Mutations in a minibinder against a bacterial DUF4440 protein

An arginine on a strand of the target, a bacterial DUF4440 domain-containing protein, marked one end of the site, among other charged side chains. Beside it lay a patch of phenylalanines and methionines. Nothing was tested at the bench: all structures and effects on binding were computed.

Target sequence: MRGSLSVTPDEEVRRTMEAIKAAWREKRPRDMAPYLHQDVTIAFPGFGAMVKGRDLLIATFVQFGDMARVIEYREFDLDVQVIGHTAVVTFRFDMVYEREKNKREHSTGRDLWVFARHDDRWLVVWRTMLDVAEEAVH

Starting minibinder, 69 residues: MENPDLTPEQREAFRKVKPLWQKVRDAGIDVVSYFELQGLAFTKAAEVLAHSESSSPEEIAEFLRRLAR

Modelled complex:
Amino acid sequence: MRGSLSVTPDEEVRRTMEAIKAAWREKRPRDMAPYLHQDVTIAFPGFGAMVKGRDLLIATFVQFGDMARVIEYREFDLDVQVIGHTAVVTFRFDMVYEREKNKREHSTGRDLWVFARHDDRWLVVWRTMLDVAEEAVH
Amino acid sequence: MENPDLTPEQREAFRKVKPLWQKVRDAGIDVVSYFELQGLAFTKAAEVLAHSESSSPEEIAEFLRRLAR
């Protein structure tokens, strides 16, 4: 009796994060909505700017998807830390996207998602990207 | 269609600044990523909208660099 009967908070958070990633990778960013707190905070790289809103977070992914065609995308160094009713998920990303025909950018960084437990669900309450570097690919 | 959390000013600021960012990227100048650009446009829309002229990639890069401070 294991596997499906041993759903830990860690596994719940991992499943939630995977559903979020699948939504944007499959070009369905609005399907992230069930996993986002209404008042989620978005901090942009550099931390000079913070805004709130589930719809605004989704809009940032919609804007990127409208502008860019992802050529390559990799994630690694996934870390999930659960502390009571709070979870912090981090991972690194490495992406090549085309912003215009024959104009590609190589973008790397770290993603950071903070979850809070609400009832039987984990909702994102805070998100940022760190160490973002982007350079043209020739 | 439109995101209710975005103001008209935020939407217009991003529309205005994205082509400028494209010029910087076309020139191979590594200032602000696309993701930083989004944050600047959404939180400093008034400054972006007030900026009437940016002609060279170097001038645009300096403008964006100042915004990112």

The binder met the site with an N-terminal loop, two helices and the loop joining them. Each design was compared with the reference, meaning the best design so far, initially the starting sequence. All mutations were in the binder.

Design 1. Y34R replaced a helix 2 tyrosine that lay against target Phe64 and Met67 and hydrogen-bonded through its backbone to Glu134. The predicted hold on the target was far looser than the reference's. No reliable complex emerged, probably because a charged arginine made a poor substitute for a ring on this nonpolar surface.

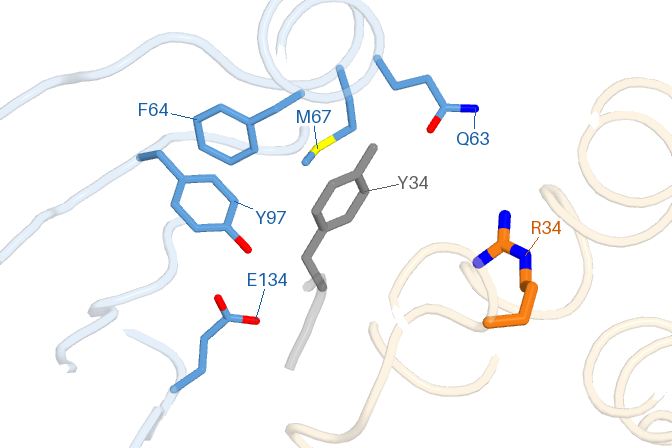
Y34R overlaid on the reference pose near target Phe64, Met67 and Glu134, with the old side chain gray, the new one orange and target residues blue. The close-ups each come from a single predicted structure, whose polar contacts are dashed; the text goes by what most predictions agree on, which may be fewer bonds.

Design 2. F35H changed the next residue, a phenylalanine nestled among target Pro45, Phe64, Met95 and Met129. With histidine there, the complex was predicted to form far less readily. The binder could not be placed with confidence. Histidine is also a ring, but its polar nitrogens presumably lacked partners in this oily pocket.

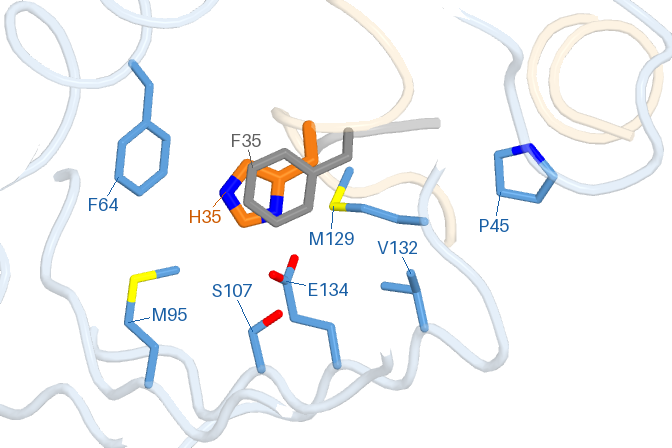
F35H among target Pro45, Phe64, Met95 and Met129.

Design 3. W21V shrank a helix 1 tryptophan that rested on target Arg99. Basically, it pushed predicted binding far downward, and the pose became uncertain. Valine likely could not replace the broad ring against the arginine, and it may also have supported the binder's own fold less well.

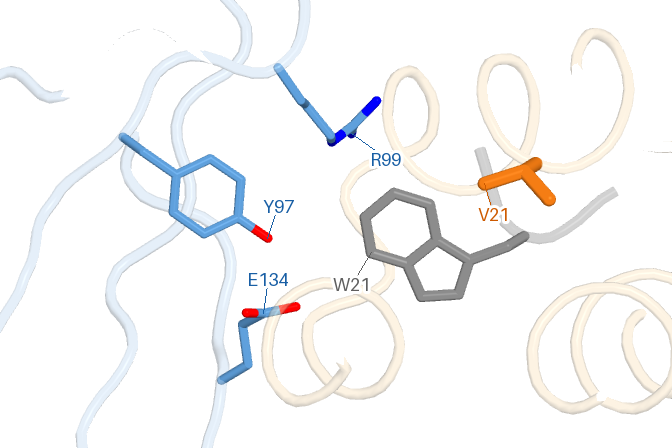
W21V overlaid on the reference pose, with target Tyr97, Arg99 and Glu134.

Design 4. G39K added a long, charged side chain in helix 2, where glycine had only grazed target Phe44 and Ala49. The modelled grip was much looser, with no dependable pose. The helix probably sat too close to the target here to admit a lysine.

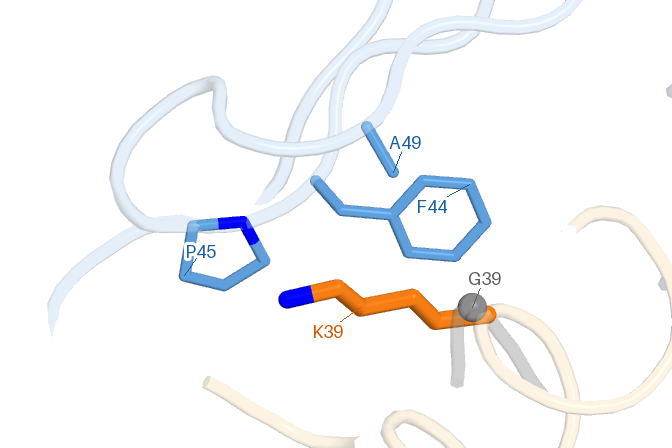
G39K beside target Phe44, Pro45 and Ala49.

Design 5. R25E reversed a charge in helix 1. Arg25 had lain against target Arg99, formed a salt bridge with Glu105 and hydrogen-bonded to the backbone of Glu134. The mutant was expected to form its complex much less readily, and no trustworthy arrangement was found. Glutamate would likely have repelled the acidic residue that arginine attracted.

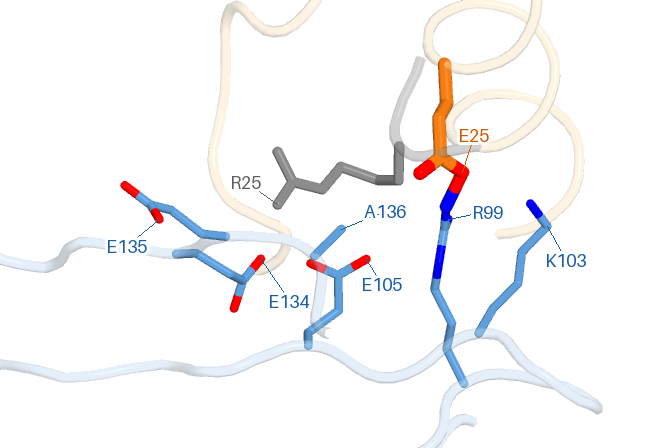
R25E with target Arg99, Glu105 and Glu134.

Design 6. F42P removed a helix 2 ring that touched target Phe44, Leu56, Thr60 and Gln63. Computed binding fell steeply, and the binder's position was left unresolved. Proline both gives up aromatic packing and tends to break helices, so either effect could have been responsible.

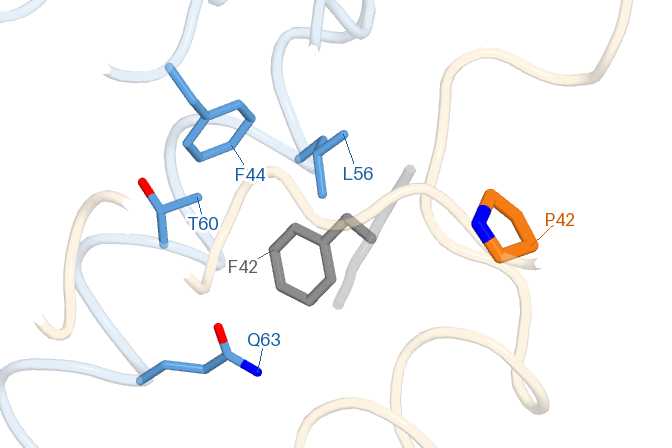
F42P overlaid on the reference pose, with target Phe44, Leu56, Thr60 and Gln63.

Design 7. S33T added a methyl group to the serine in the connecting loop, which touched target Glu134. It left the predicted hold about as it was. Thr33 reached Val132 as well as Glu134, while binder Phe35 traded Met95 for Val132. The other shifts also mixed gain with loss, and the small polar replacement seemed merely tolerated. It was not kept.

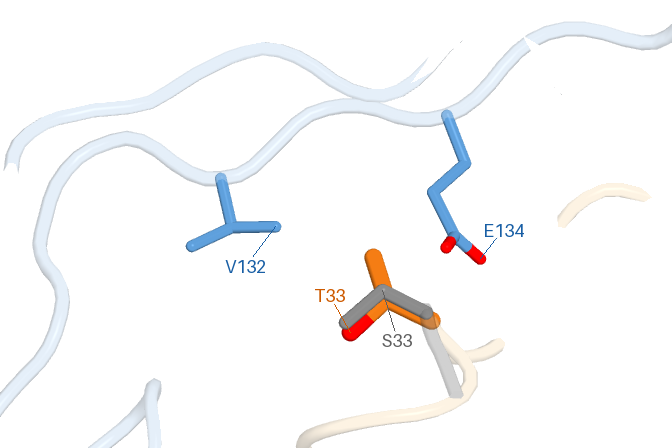
S33T next to target Val132 and Glu134.

Design 8. R25Y put an aromatic ring in place of the arginine that engaged target Arg99, Glu105 and Glu134. The complex was predicted to form less readily. Tyr25 hydrogen-bonded to Glu105 but made none of the arginine's other contacts. Binder Asp26 lost its salt bridge to Arg99, although Lys18 gained one to Glu100. A neutral hydroxyl apparently stood in only partly for the positive charge.

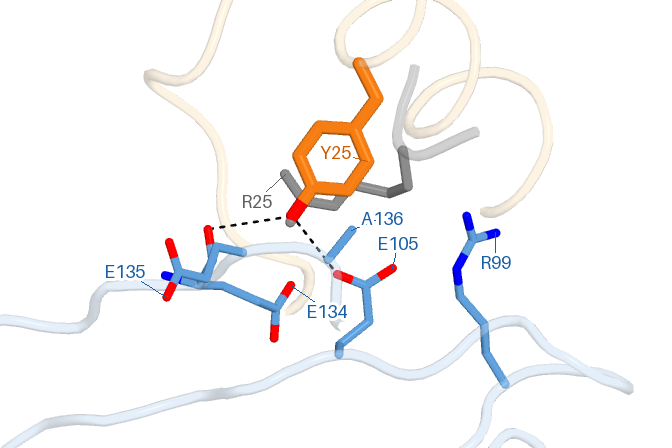
R25Y with target Arg99, Glu105 and Glu134.

Design 9. Y34K put lysine where the tyrosine had covered target Phe64 and Met67. This drove expected binding sharply down and yielded no credible pose. Lysine could in principle have kept the backbone bond to Glu134, so, as with arginine, the likelier cause was exchanging a ring for a charge.

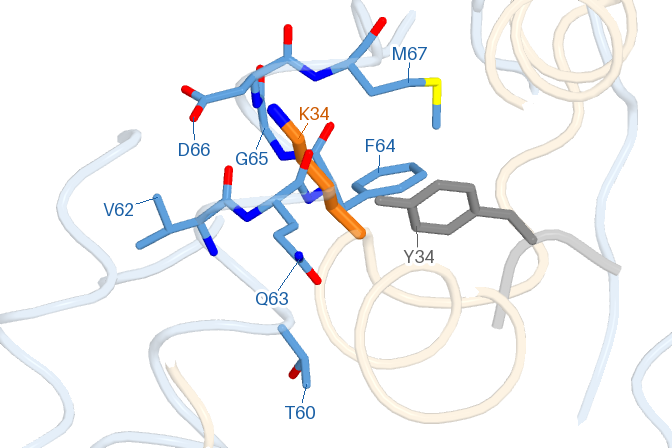
Y34K overlaid on the reference pose, near target Gln63, Phe64 and Met67.

Design 10. D5S neutralized an aspartate in the N-terminal loop that sat close to the like charge of target Asp55. The modelled hold was essentially unchanged, and the mutation was not kept. Ser5 only brushed Asp55 and Leu56, and binder Phe42 lost touch with Gln63. Relieving the repulsion seemed to count for little by itself.

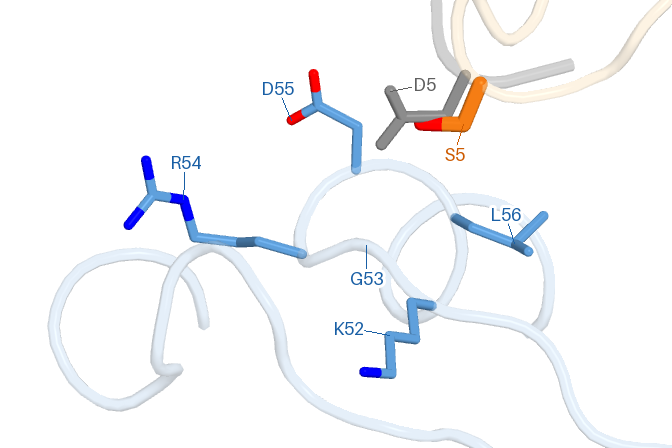
D5S near target Asp55 and Leu56.

Design 11. S33H placed a ring at the loop serine beside target Glu134. With this mutation, the complex was computed to form far less readily. No convincing pose remained, which suggested that a position able to take threonine had too little room for histidine.

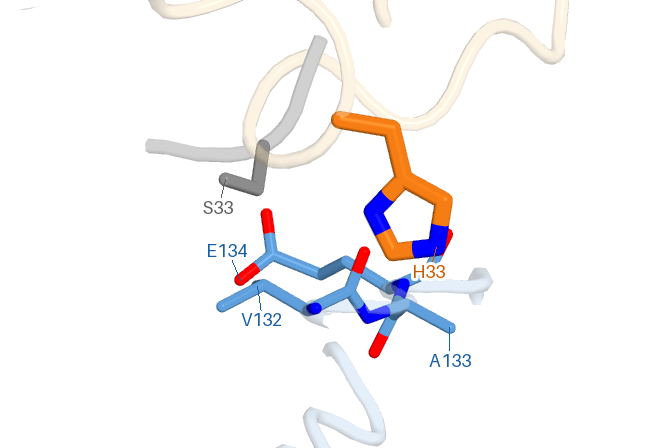
S33H overlaid on the reference pose, with target Val132, Ala133 and Glu134.

Design 12. S33L replaced the same serine, against target Glu134, with a branched hydrocarbon. Predicted binding dropped heavily, and the placement was again unreliable. Leucine and histidine differ in chemistry but are both bulkier than threonine, pointing to size or to the loss of a hydroxyl at the start of helix 2.

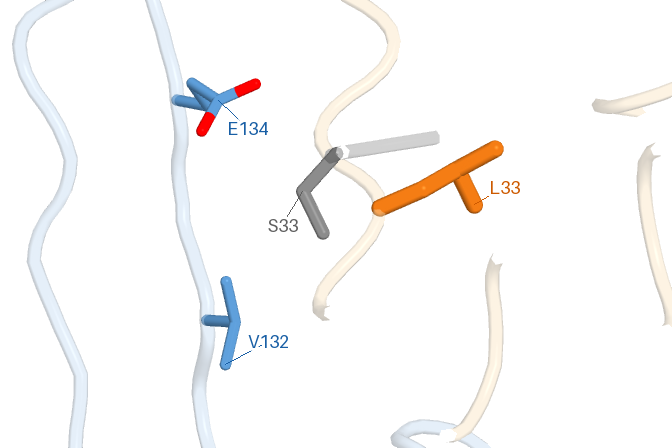
S33L overlaid on the reference pose, with target Val132 and Glu134.

Design 13. Q38S shortened a helix 2 glutamine that touched target Phe44 and Thr60 and hydrogen-bonded to Gln63 and the Thr60 backbone. It left the predicted hold looser. Ser38 scarcely reached Phe44 and made neither hydrogen bond. Though polar, serine was probably too short to span the gap.

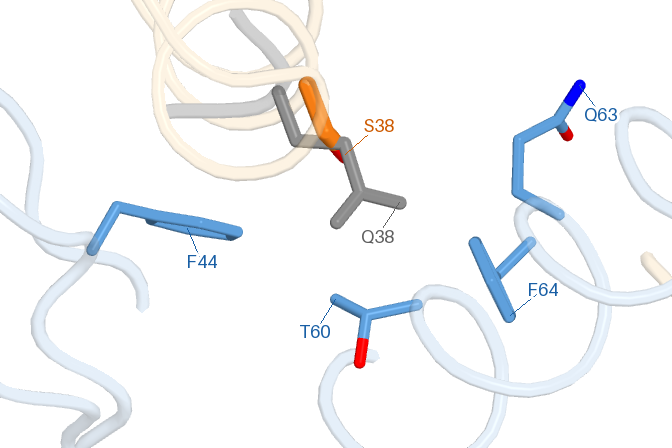
Q38S with target Phe44, Thr60 and Gln63.

Design 14. D5G removed the loop side chain near target Asp55 altogether. The complex was expected to form more readily, and this design became the reference. Gly5 made no lasting contact with the target. Serine had also removed the charge without benefit, so glycine's backbone freedom may have helped, but the contacts did not explain the gain.

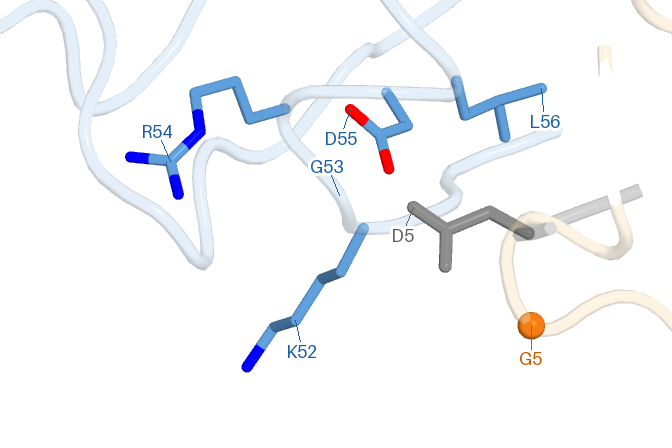
D5G near target Asp55 and Leu56.

Design 15. F35G, made on the D5G reference, deleted the ring that touched target Pro45, Phe64 and Met129. It pushed modelled binding a long way down, and no pose could be trusted. Glycine presumably left the pocket empty and may have destabilized helix 2.

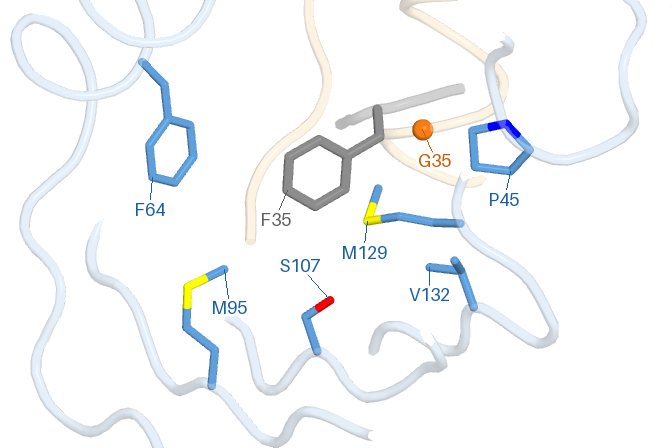
F35G with target Pro45, Phe64 and Met129.

Design 16. K18Y replaced a helix 1 lysine that lay against target Met67. The predicted hold was tighter, and the design, carrying D5G+K18Y, became the reference. Tyr18 still touched Met67 and added a hydrogen bond to the backbone of Arg99. Binder Asn3 gained contacts with Ala59 and Val62, while Leu6 left Leu56 and Tyr34 left Met67. Tyrosine likely suited the spot by offering a ring to the methionine and a hydroxyl to the backbone.

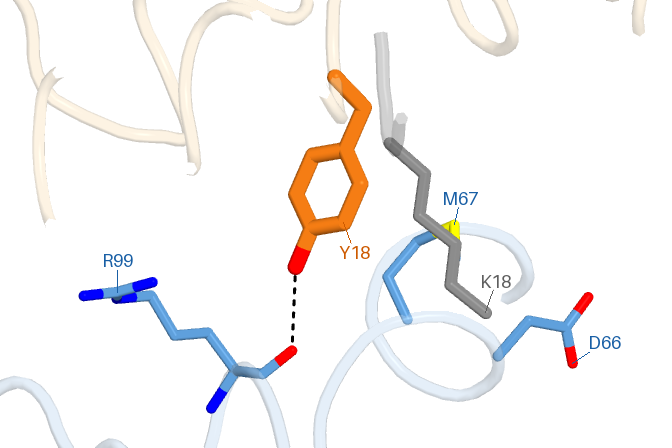
K18Y with target Asp66, Met67 and Arg99.

Design 17. F35G was made again, now on D5G+K18Y, where Phe35 touched target Pro45, Phe64, Met95 and Met129. The complex was predicted to form much less readily. Gly35 only skimmed Phe44 and Pro45, and binder Tyr18 and Gln22 lost their hydrogen bonds to Arg99. Emptying the pocket apparently disturbed the seating of helix 1 too.

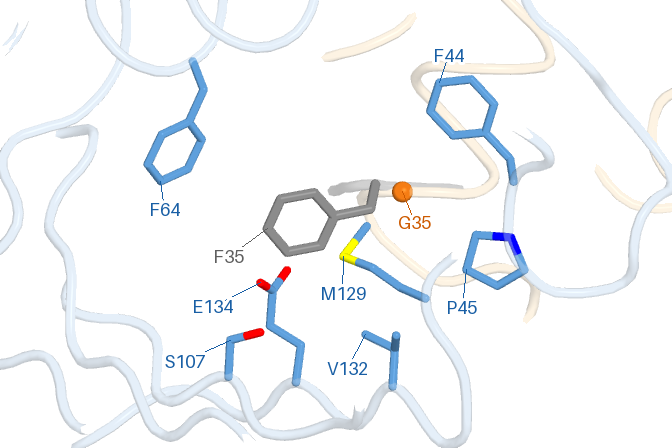
F35G with target Phe44, Pro45, Phe64 and Met129.

Design 18. G39A added a single methyl group to the glycine that skirted target Phe44 and Ala49. Basically, computed binding went far downward. Ala39 pressed on Phe44 and the binder shifted, losing the bond from its Tyr18 to target Arg99 and its Phe14 contact with Met67. As with lysine, the likely reason was lack of space, with the new contact acting as a wedge.

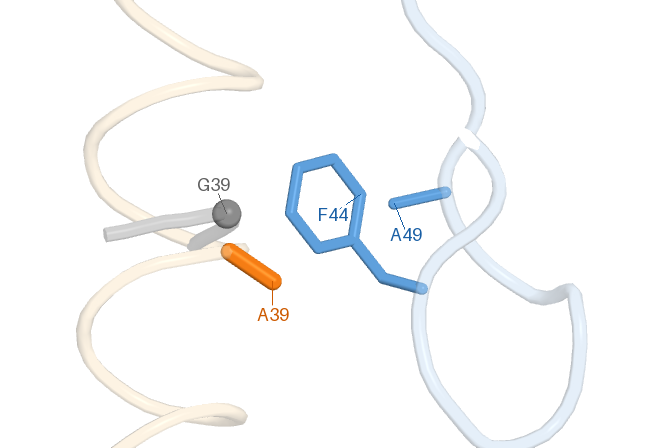
G39A beside target Phe44 and Ala49.

The best design overall was design 16, D5G+K18Y. Its predicted binding was far better than that of the starting binder, and its interface was modelled with confidence.

Final sequence: MENPGLTPEQREAFRKVYPLWQKVRDAGIDVVSYFELQGLAFTKAAEVLAHSESSSPEEIAEFLRRLAR

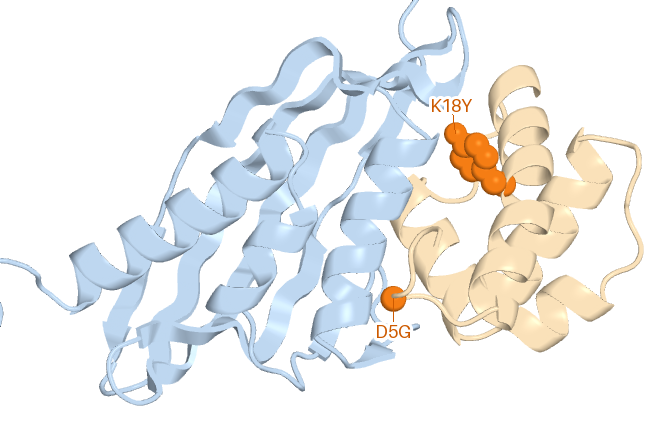
The final complex, with the target pale blue, the binder pale orange and the side chains that differ from the start as orange spheres.

On the target's nonpolar patch, the predictions favored aromatic residues from helix 2: Phe35 in the pocket of Pro45, Phe64, Met95 and Met129, Tyr34 on Phe64, and Phe42 on Phe44 and Gln63. They also favored the reach of binder Gln38 to Thr60 and Gln63, and glycine at binder position 39, close to Phe44.

At the charged end, they favored binder Trp21 against target Arg99, a positive Arg25 facing Glu105, and Tyr18 linking Met67 to the Arg99 backbone. In the binder's loops, they preferred serine or threonine at position 33 and glycine at 5.

The changes to avoid, by these predictions, were a positive charge at 34, histidine or glycine at 35, proline at 42, shorter side chains at 21 or 38, loss of the positive charge at 25, bulk at 33, and even a methyl group at 39.